# A minibinder for a DUF6993 domain-containing protein

The target was a DUF6993 domain-containing protein from Microbacteriaceae.

Target sequence: MRSSRLFAPVALVAALALAGCSSEEAQPPAETTAAAEPTQAAPAAFVPGGTASDNKPIFDETNLQTIATNGSASSVEFVDALSGIGFDKAAMEVTFDRTNVDLEADYIIVSVKIGEECLVGQRGPRGYTSDIVAPVSTGKCLIGLTQPITW

Starting binder sequence: QDLEEFLEENFEKLEKKYGTEVFEKLAEEFEEEMEKHIEKNDDRHALEFYLTQLEATLQNFARR

The two are predicted to dock like this:
């Protein structure tokens, strides 16, 4: 029964009355946004000639920005955002953003091959995730069907 | 621990969810590459990522 005692000392804070400023309420329990941002130094930047690891911060930041701008962002939007930062479209792969019955796909996965490493990012129903993985035996980063990048 | 068992369980779930016909059409390449990954590296996180790619592919061929 200890939980009921947690309030006693805090009641003095009266800070509750400052609802206006408790905007800081907020509450970070949400999380993923905080987890998505590096807690480190300056904003991430594209590293020309860098490794997948060097470029993972900007790859993730770019994909997260794409999602923040449009929660239903298309495969084209992911590719264009990454290309606009400096990633090479010829090294990219992306899954389709529509199902074969023309419904929005729940998952979009985009990759950039850098040397013998693959930067892979996924927007899915539970949020964004990413990793660096080895290429598959064909030399590509994604398995299965991908949308041709023709633009 | 049991990356092969983990993989098999997830494949069974996806096959049941999307139907045997669609699963068999699309999953063979994924199975082959994931087994190679287990032989080269025991990283369960990468296998989870490939399973997500498989589900994305299956979903694109599903009605929903």

Every structure and outcome described here came from computational prediction of the interface, not from laboratory measurement.

## Glu29Asp/Glu33Lys/Gln59Thr/Arg63Lys

The first candidate, Glu29Asp/Glu33Lys/Gln59Thr/Arg63Lys, reduced predicted binding relative to the starting design. Originally, binder Glu33 hydrogen-bonded to the side chain and backbone of target Ser137, and binder Gln59 did the same with target Asp106. Disturbing these bonds may have been costly, but the candidate could not be placed reliably on the target, and no single change could be blamed.

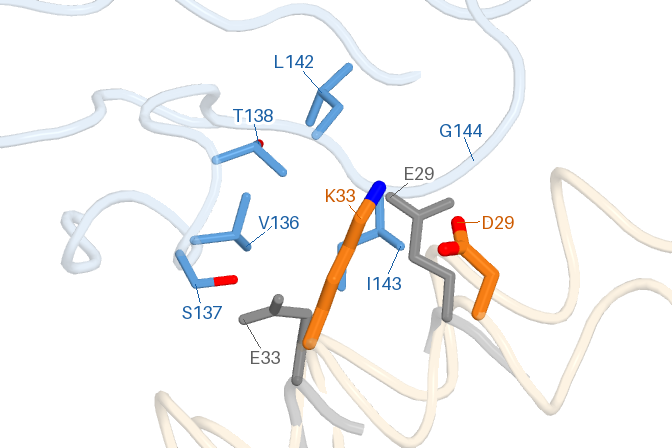
Glu33Lys and Glu29Asp overlaid on the earlier pose, with old side chains gray, new ones orange, and target residues, including Ser137 and Ile143, blue. In every panel, a dashed line is a polar contact in that particular model; the text counts only contacts that most of the models share.

## Thr52Val

Thr52Val, in the binder's third helix, was predicted to be tolerated. Valine resembles threonine in shape and lay against the same target residues, Tyr107 and Gln122, suggesting that the hydroxyl contributed little. The starting design was retained.

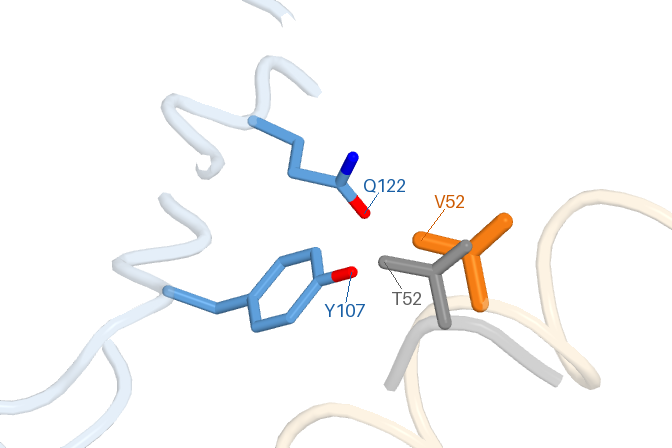
Thr52Val beside target Tyr107 and Gln122.

## Glu29Asp

On its own, Glu29Asp left predicted binding unchanged and was not kept. Shortening this side chain in the second helix removed most of its contact with target Ile143, which therefore seemed dispensable. This change alone was unlikely to explain the first candidate's result.

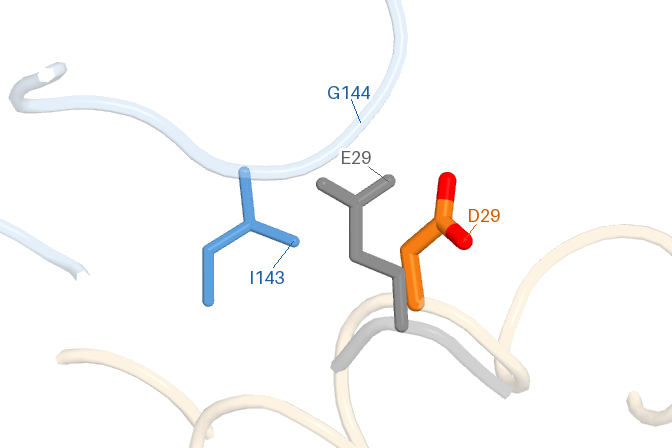
Glu29Asp near target Ile143 and Gly144.

## Phe30Met/Glu55Trp/Thr57Asp

Phe30Met/Glu55Trp/Thr57Asp was predicted to impair binding. In the starting design, binder Phe30 covered target Ile143 and Gly144, binder Glu55 leaned on target Tyr107, and binder Thr57 grazed target Ile143 and Leu145. Removing an aromatic ring and placing a charge beside that nonpolar patch were plausible liabilities, but the modelled complex was too uncertain to confirm either.

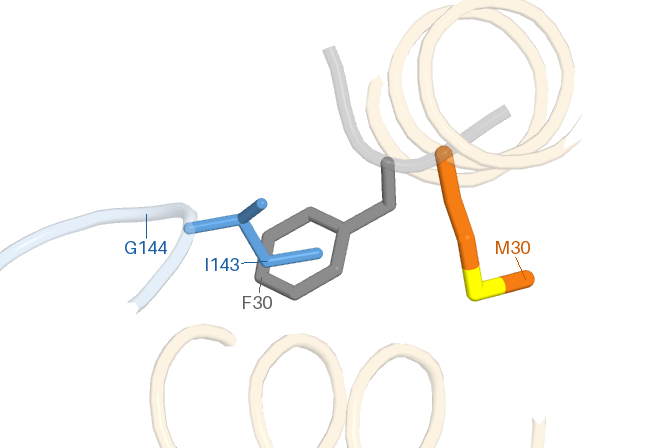
Phe30Met beside target Ile143 and Gly144.

## Lys40Val

Predicted binding was unchanged by Lys40Val. Neither residue made a persistent contact with the target from this site in the second helix, and the starting sequence remained the best design so far.

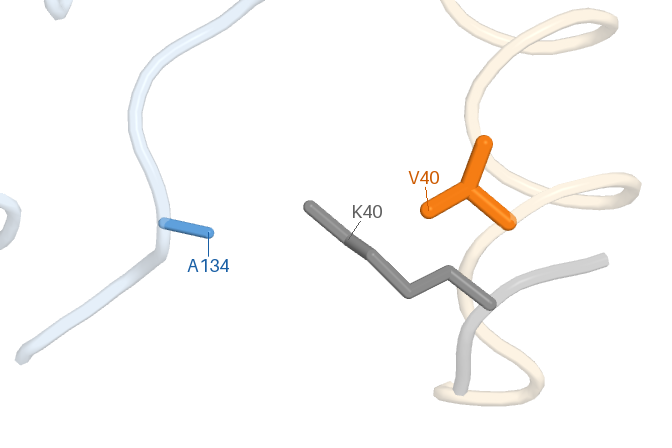
Lys40Val shown with target Ala134.

## Phe30Trp/Glu33Tyr/Gln59Ile/Arg64Trp

The combination Phe30Trp/Glu33Tyr/Gln59Ile/Arg64Trp was predicted to be damaging, and no dependable binding arrangement emerged. Isoleucine could not reproduce the side-chain hydrogen bonding of binder Gln59 to target Asp106, while larger rings at binder positions 30 and 33 may have crowded target Ile143. Their separate effects remained unknown.

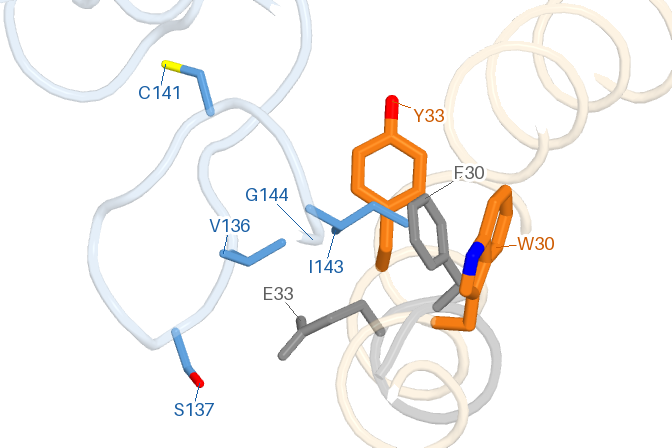
Glu33Tyr and Phe30Trp near target Val136, Ser137 and Ile143.

## Phe49Tyr/Thr52Ile/Ala62Asn

Phe49Tyr/Thr52Ile/Ala62Asn was predicted to be tolerated, but was not carried forward. Binder Tyr49 added hydrogen bonds to target Thr129 and Ser130, binder Ile52 extended its packing to target Ile109, and binder position 62 stayed peripheral. The added contacts brought no net benefit, perhaps because polar groups must give up bonds to water before bonding to each other.

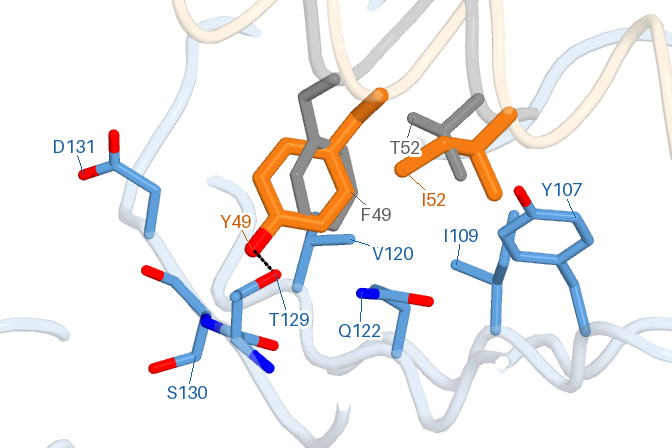
Phe49Tyr and Thr52Ile among target Tyr107, Ile109, Gln122, Thr129 and Ser130.

## Gln53Asn

Gln53Asn greatly improved predicted binding and became the best design so far. From the middle of the third helix, glutamine had pressed against target Ile109 and Leu142 while hydrogen-bonding to the backbone of target Ile143. Asparagine, one methylene shorter, kept only the hydrogen bond.

Contacts also shifted elsewhere: binder His37 and Asn41 reached target Ala134, and binder Phe49 exchanged target Gln122 and Ser130 for Val133. The shorter side chain may have let the helices settle more comfortably while preserving the backbone bond.

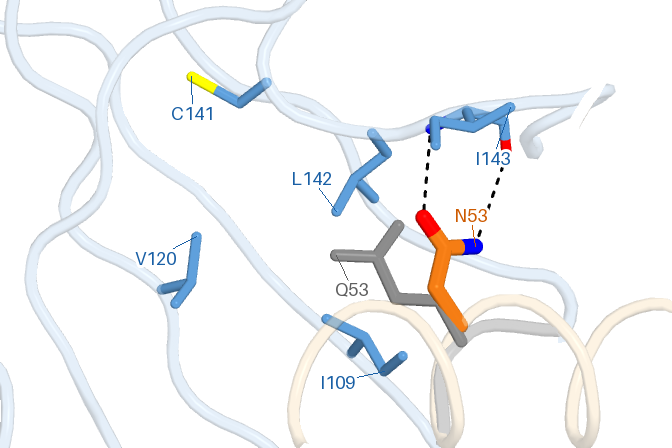
Gln53Asn near target Ile109, Leu142 and Ile143.

## Gln59Asn

Added to that design, Gln59Asn was predicted to be advantageous and was kept. Near the end of the third helix, asparagine preserved the hydrogen bonds to the side chain and backbone of target Asp106 but gave up contact with target Thr99. Binder Ala56 now met target Ile109, suggesting that a shorter amide again allowed a closer fit.

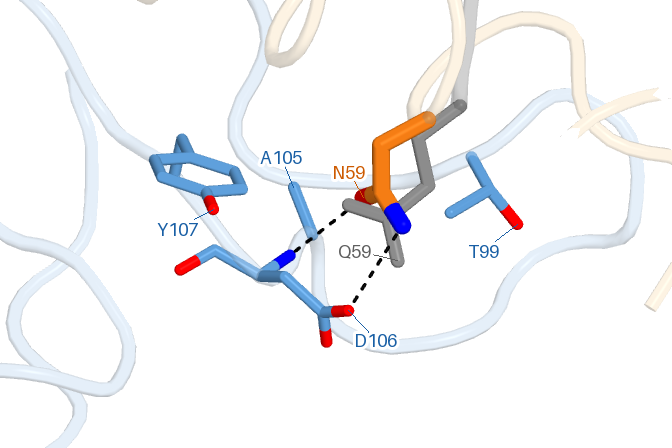
Gln59Asn beside target Thr99 and Asp106.

## Tyr50Met

Tyr50Met reduced predicted binding and was discarded. The binder's tyrosine had hydrogen-bonded to the backbone of target Ala134 and Cys141 while resting against target Val136 and Ile143. Methionine retained only the Ile143 contact. The site appeared to favor a ring bearing a hydroxyl, which can serve both nonpolar side chains and polar backbone groups.

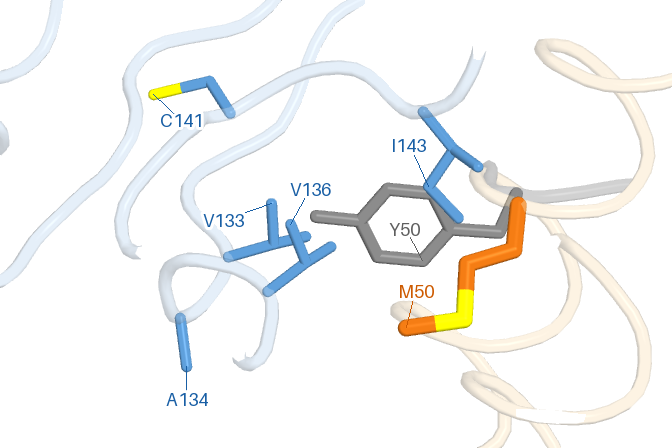
Tyr50Met among target Ala134, Val136, Cys141 and Ile143.

## Ala46Lys

Ala46Lys was predicted to impair binding severely. Alanine, early in the third helix, had simply rested on target Val133. Lysine kept that contact and added a salt bridge to target Asp131 and a hydrogen bond to the backbone of target Ile132. However, binder Phe49 moved from target Ile109 and Leu142 to the more polar Gln122 and Thr129. The lost hydrophobic packing may have outweighed the new bonds.

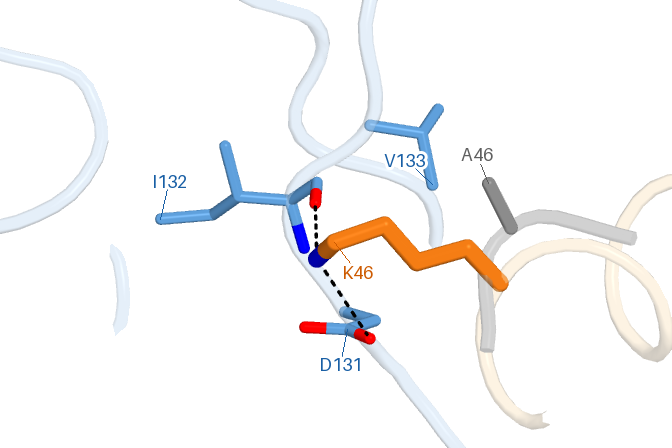
Ala46Lys beside target Asp131, Ile132 and Val133.

## Glu33Arg/Lys36Leu/Glu55Asn/Arg63Ile

Predicted binding was sharply reduced by Glu33Arg/Lys36Leu/Glu55Asn/Arg63Ile. Binder Glu33 had hydrogen-bonded to target Ser137, and binder Glu55 to target Tyr107, whereas the other replaced residues only brushed the target. The glutamates were thus the likelier losses, although the candidate's placement was too uncertain to show this.

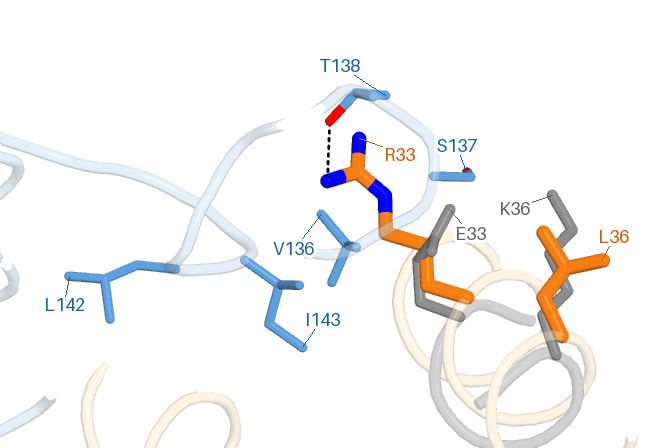
Glu33Arg and Lys36Leu near target Val136, Ser137 and Ile143.

## Glu33Gln/Glu55Lys/Ala56Asn/Phe61Leu

Glu33Gln/Glu55Lys/Ala56Asn/Phe61Leu was predicted to be highly damaging and gave no trustworthy complex. Besides replacing the same glutamates, it enlarged binder Ala56, which sat against target Tyr107 and Ile109, and removed the binder ring touching target Asn100. Lost bonds or crowding could have contributed. The Gln53Asn/Gln59Asn binder remained the best design so far.

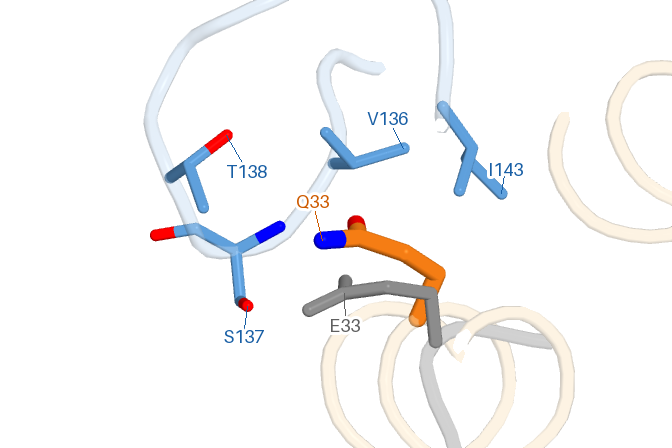
Glu33Gln overlaid on the earlier pose near target Ser137 and Ile143.

## His37Tyr/Ala56Ser/Thr57Asn/Ala62Ser

His37Tyr/Ala56Ser/Thr57Asn/Ala62Ser was predicted to improve binding, and all four changes were adopted. Where histidine had only skimmed the surface, binder Tyr37 lay against target Ala134 and Val136 and hydrogen-bonded to the Ala134 backbone. Binder Asn57 likewise turned a marginal contact into packing against target Gly144 and Leu145, with a hydrogen bond to the Leu145 backbone.

Binder Ser56 kept alanine's contacts, and Ser62 remained at the fringe. Positions 37 and 57 were the likeliest contributors, though neither was tested alone.

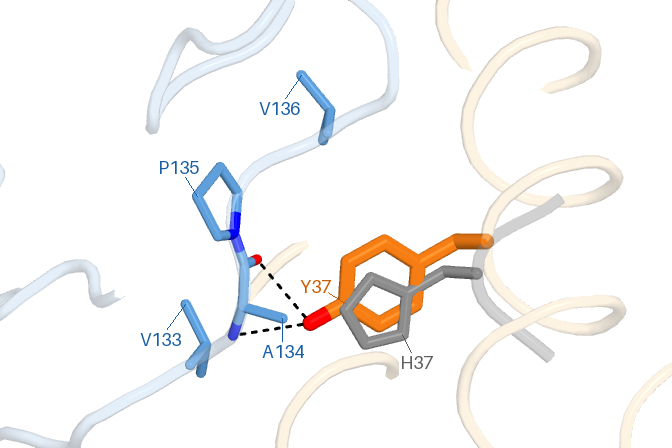
His37Tyr beside target Ala134, Pro135 and Val136.

## Leu47Val/Asn60Ile/Arg64Gln

With Leu47Val/Asn60Ile/Arg64Gln, predicted binding improved, making this the best design so far. Binder Ile60 preserved the main-chain hydrogen bond to target Asn100 and added packing against target Phe96 and Thr99. Binder Phe61 lost its backbone bond to target Asn100 but settled against that residue and target Leu145.

Binder position 47 made no lasting target contact, and position 64 very little. The nonpolar surface of Ile60 was therefore a plausible, though not isolated, cause.

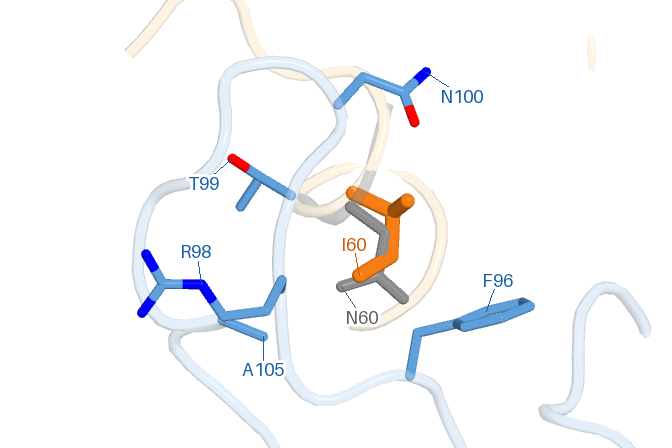
Asn60Ile among target Phe96, Thr99 and Asn100.

## Thr52Asn/Asn57Leu/Asn59Thr

Thr52Asn/Asn57Leu/Asn59Thr was predicted to be damaging and was dropped. Binder Leu57 still touched target Gly144 and Leu145 but lost the backbone hydrogen bond. Binder Thr59 traded the bonds to target Asp106 for contact with target Tyr107, which binder Asn52 no longer reached. The result suggested that packing could not replace the amide hydrogen bonds, although the changes were not separated.

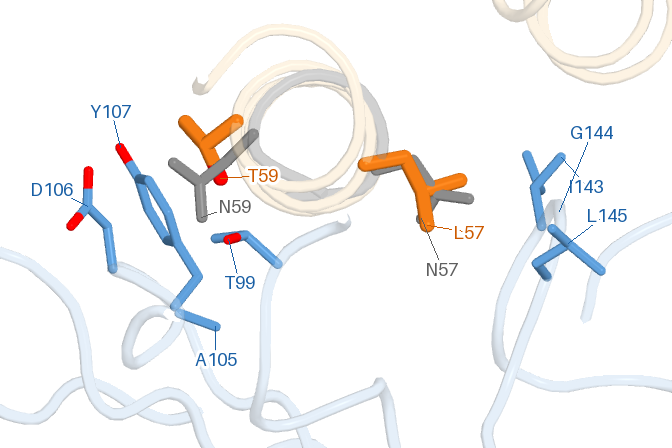
Asn59Thr and Asn57Leu with target Asp106, Tyr107, Gly144 and Leu145.

## Arg63Asn

Arg63Asn, in the binder's terminal loop, left predicted binding unchanged and was not adopted. Arginine had grazed target Val101, and asparagine made similarly faint contact with target Val101 and Leu103. Neither length nor charge seemed important here.

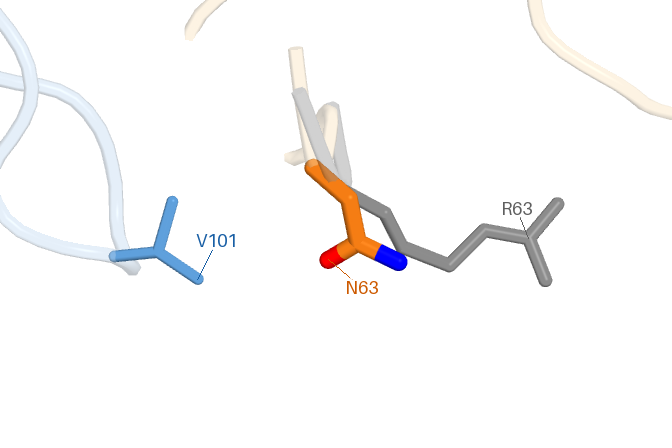
Arg63Asn near target Val101.

## Glu55Asp

Glu55Asp was predicted to be tolerated. Aspartate stayed against target Tyr107 but no longer hydrogen-bonded to it, while binder Glu29 gained a bond to the backbone of target Gly144. The Tyr107 bond was apparently minor or compensated, and glutamate was retained.

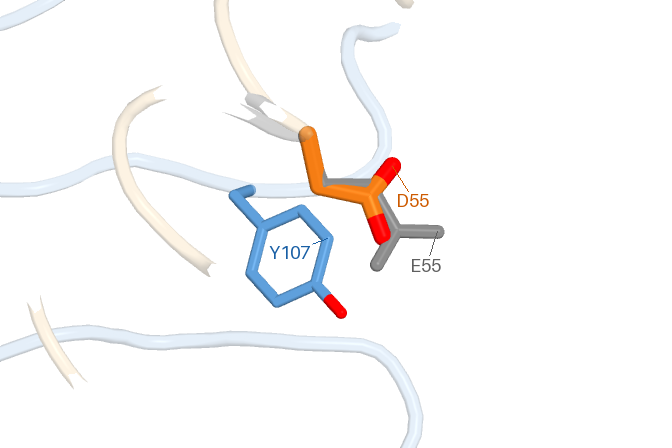
Glu55Asp beside target Tyr107.

## Leu26Phe

Predicted binding stayed about the same with Leu26Phe, which was not kept. The ring reached from the second helix to target Leu145, where leucine had made no consistent contact, but binder Phe61 lost its packing against target Asn100. The two effects may have offset each other.

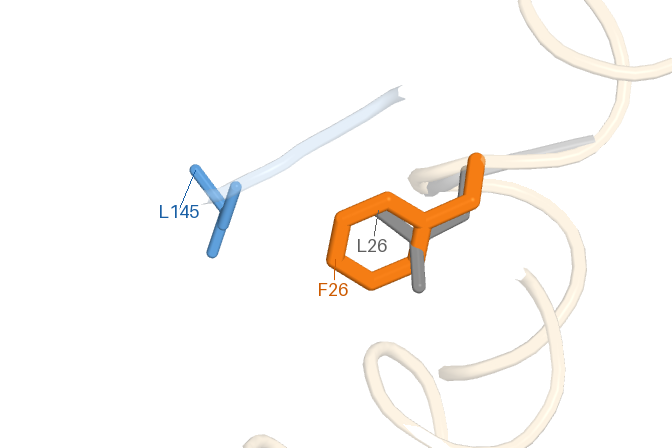
Leu26Phe near target Leu145.

## The final design and what the target favors

The best design overall combined His37Tyr/Leu47Val/Gln53Asn/Ala56Ser/Thr57Asn/Gln59Asn/Asn60Ile/Ala62Ser/Arg64Gln. Its predicted binding was greatly improved over the start, and its interface was modelled with confidence.

Final binder sequence: QDLEEFLEENFEKLEKKYGTEVFEKLAEEFEEEMEKYIEKNDDRHAVEFYLTNLESNLNIFSRQ

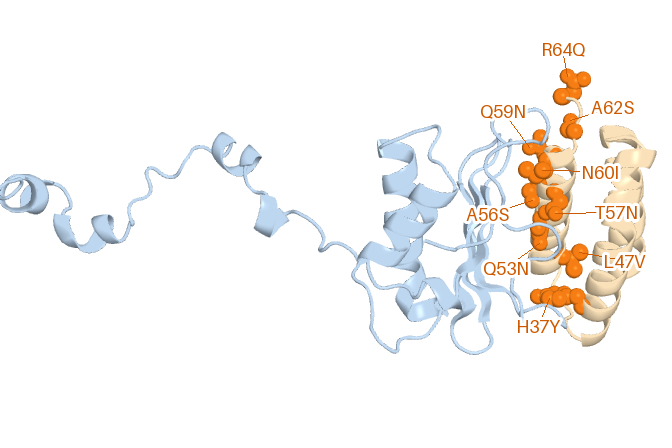
The final complex, with the target pale blue, the binder pale orange, and side chains that differ from the start as orange spheres.

The predictions favored a binder that hydrogen-bonded to the backbone of the target's loops while covering the nonpolar side chains nearby. The clearest preferences were for asparagine over glutamine at binder positions 53 and 59, facing target Ile143 and Asp106, and for tyrosine at binder position 50, bridging target Ala134 and Cys141. A small residue at binder position 46 was also favored, with binder Phe49 seated on target Ile109, Val120, Val133 and Leu142.

Grouped changes gave less direct support to binder Tyr37 at target Ala134, binder Asn57 at target Leu145, and a nonpolar binder Ile60 at target Phe96. They also argued for keeping binder Phe30 and Glu33 beside target Ile143, since every candidate replacing either had reduced predicted binding.

The predictions disfavored lysine at binder position 46, methionine at 50, and the combination that removed the amides at 57 and 59. Binder positions 26, 29, 40, 52, 55 and 63 accepted the single changes tried without gain. Additional contacts, even a salt bridge, did not ensure better predicted binding, and the largest gain came from shortening a side chain while keeping its hydrogen bond.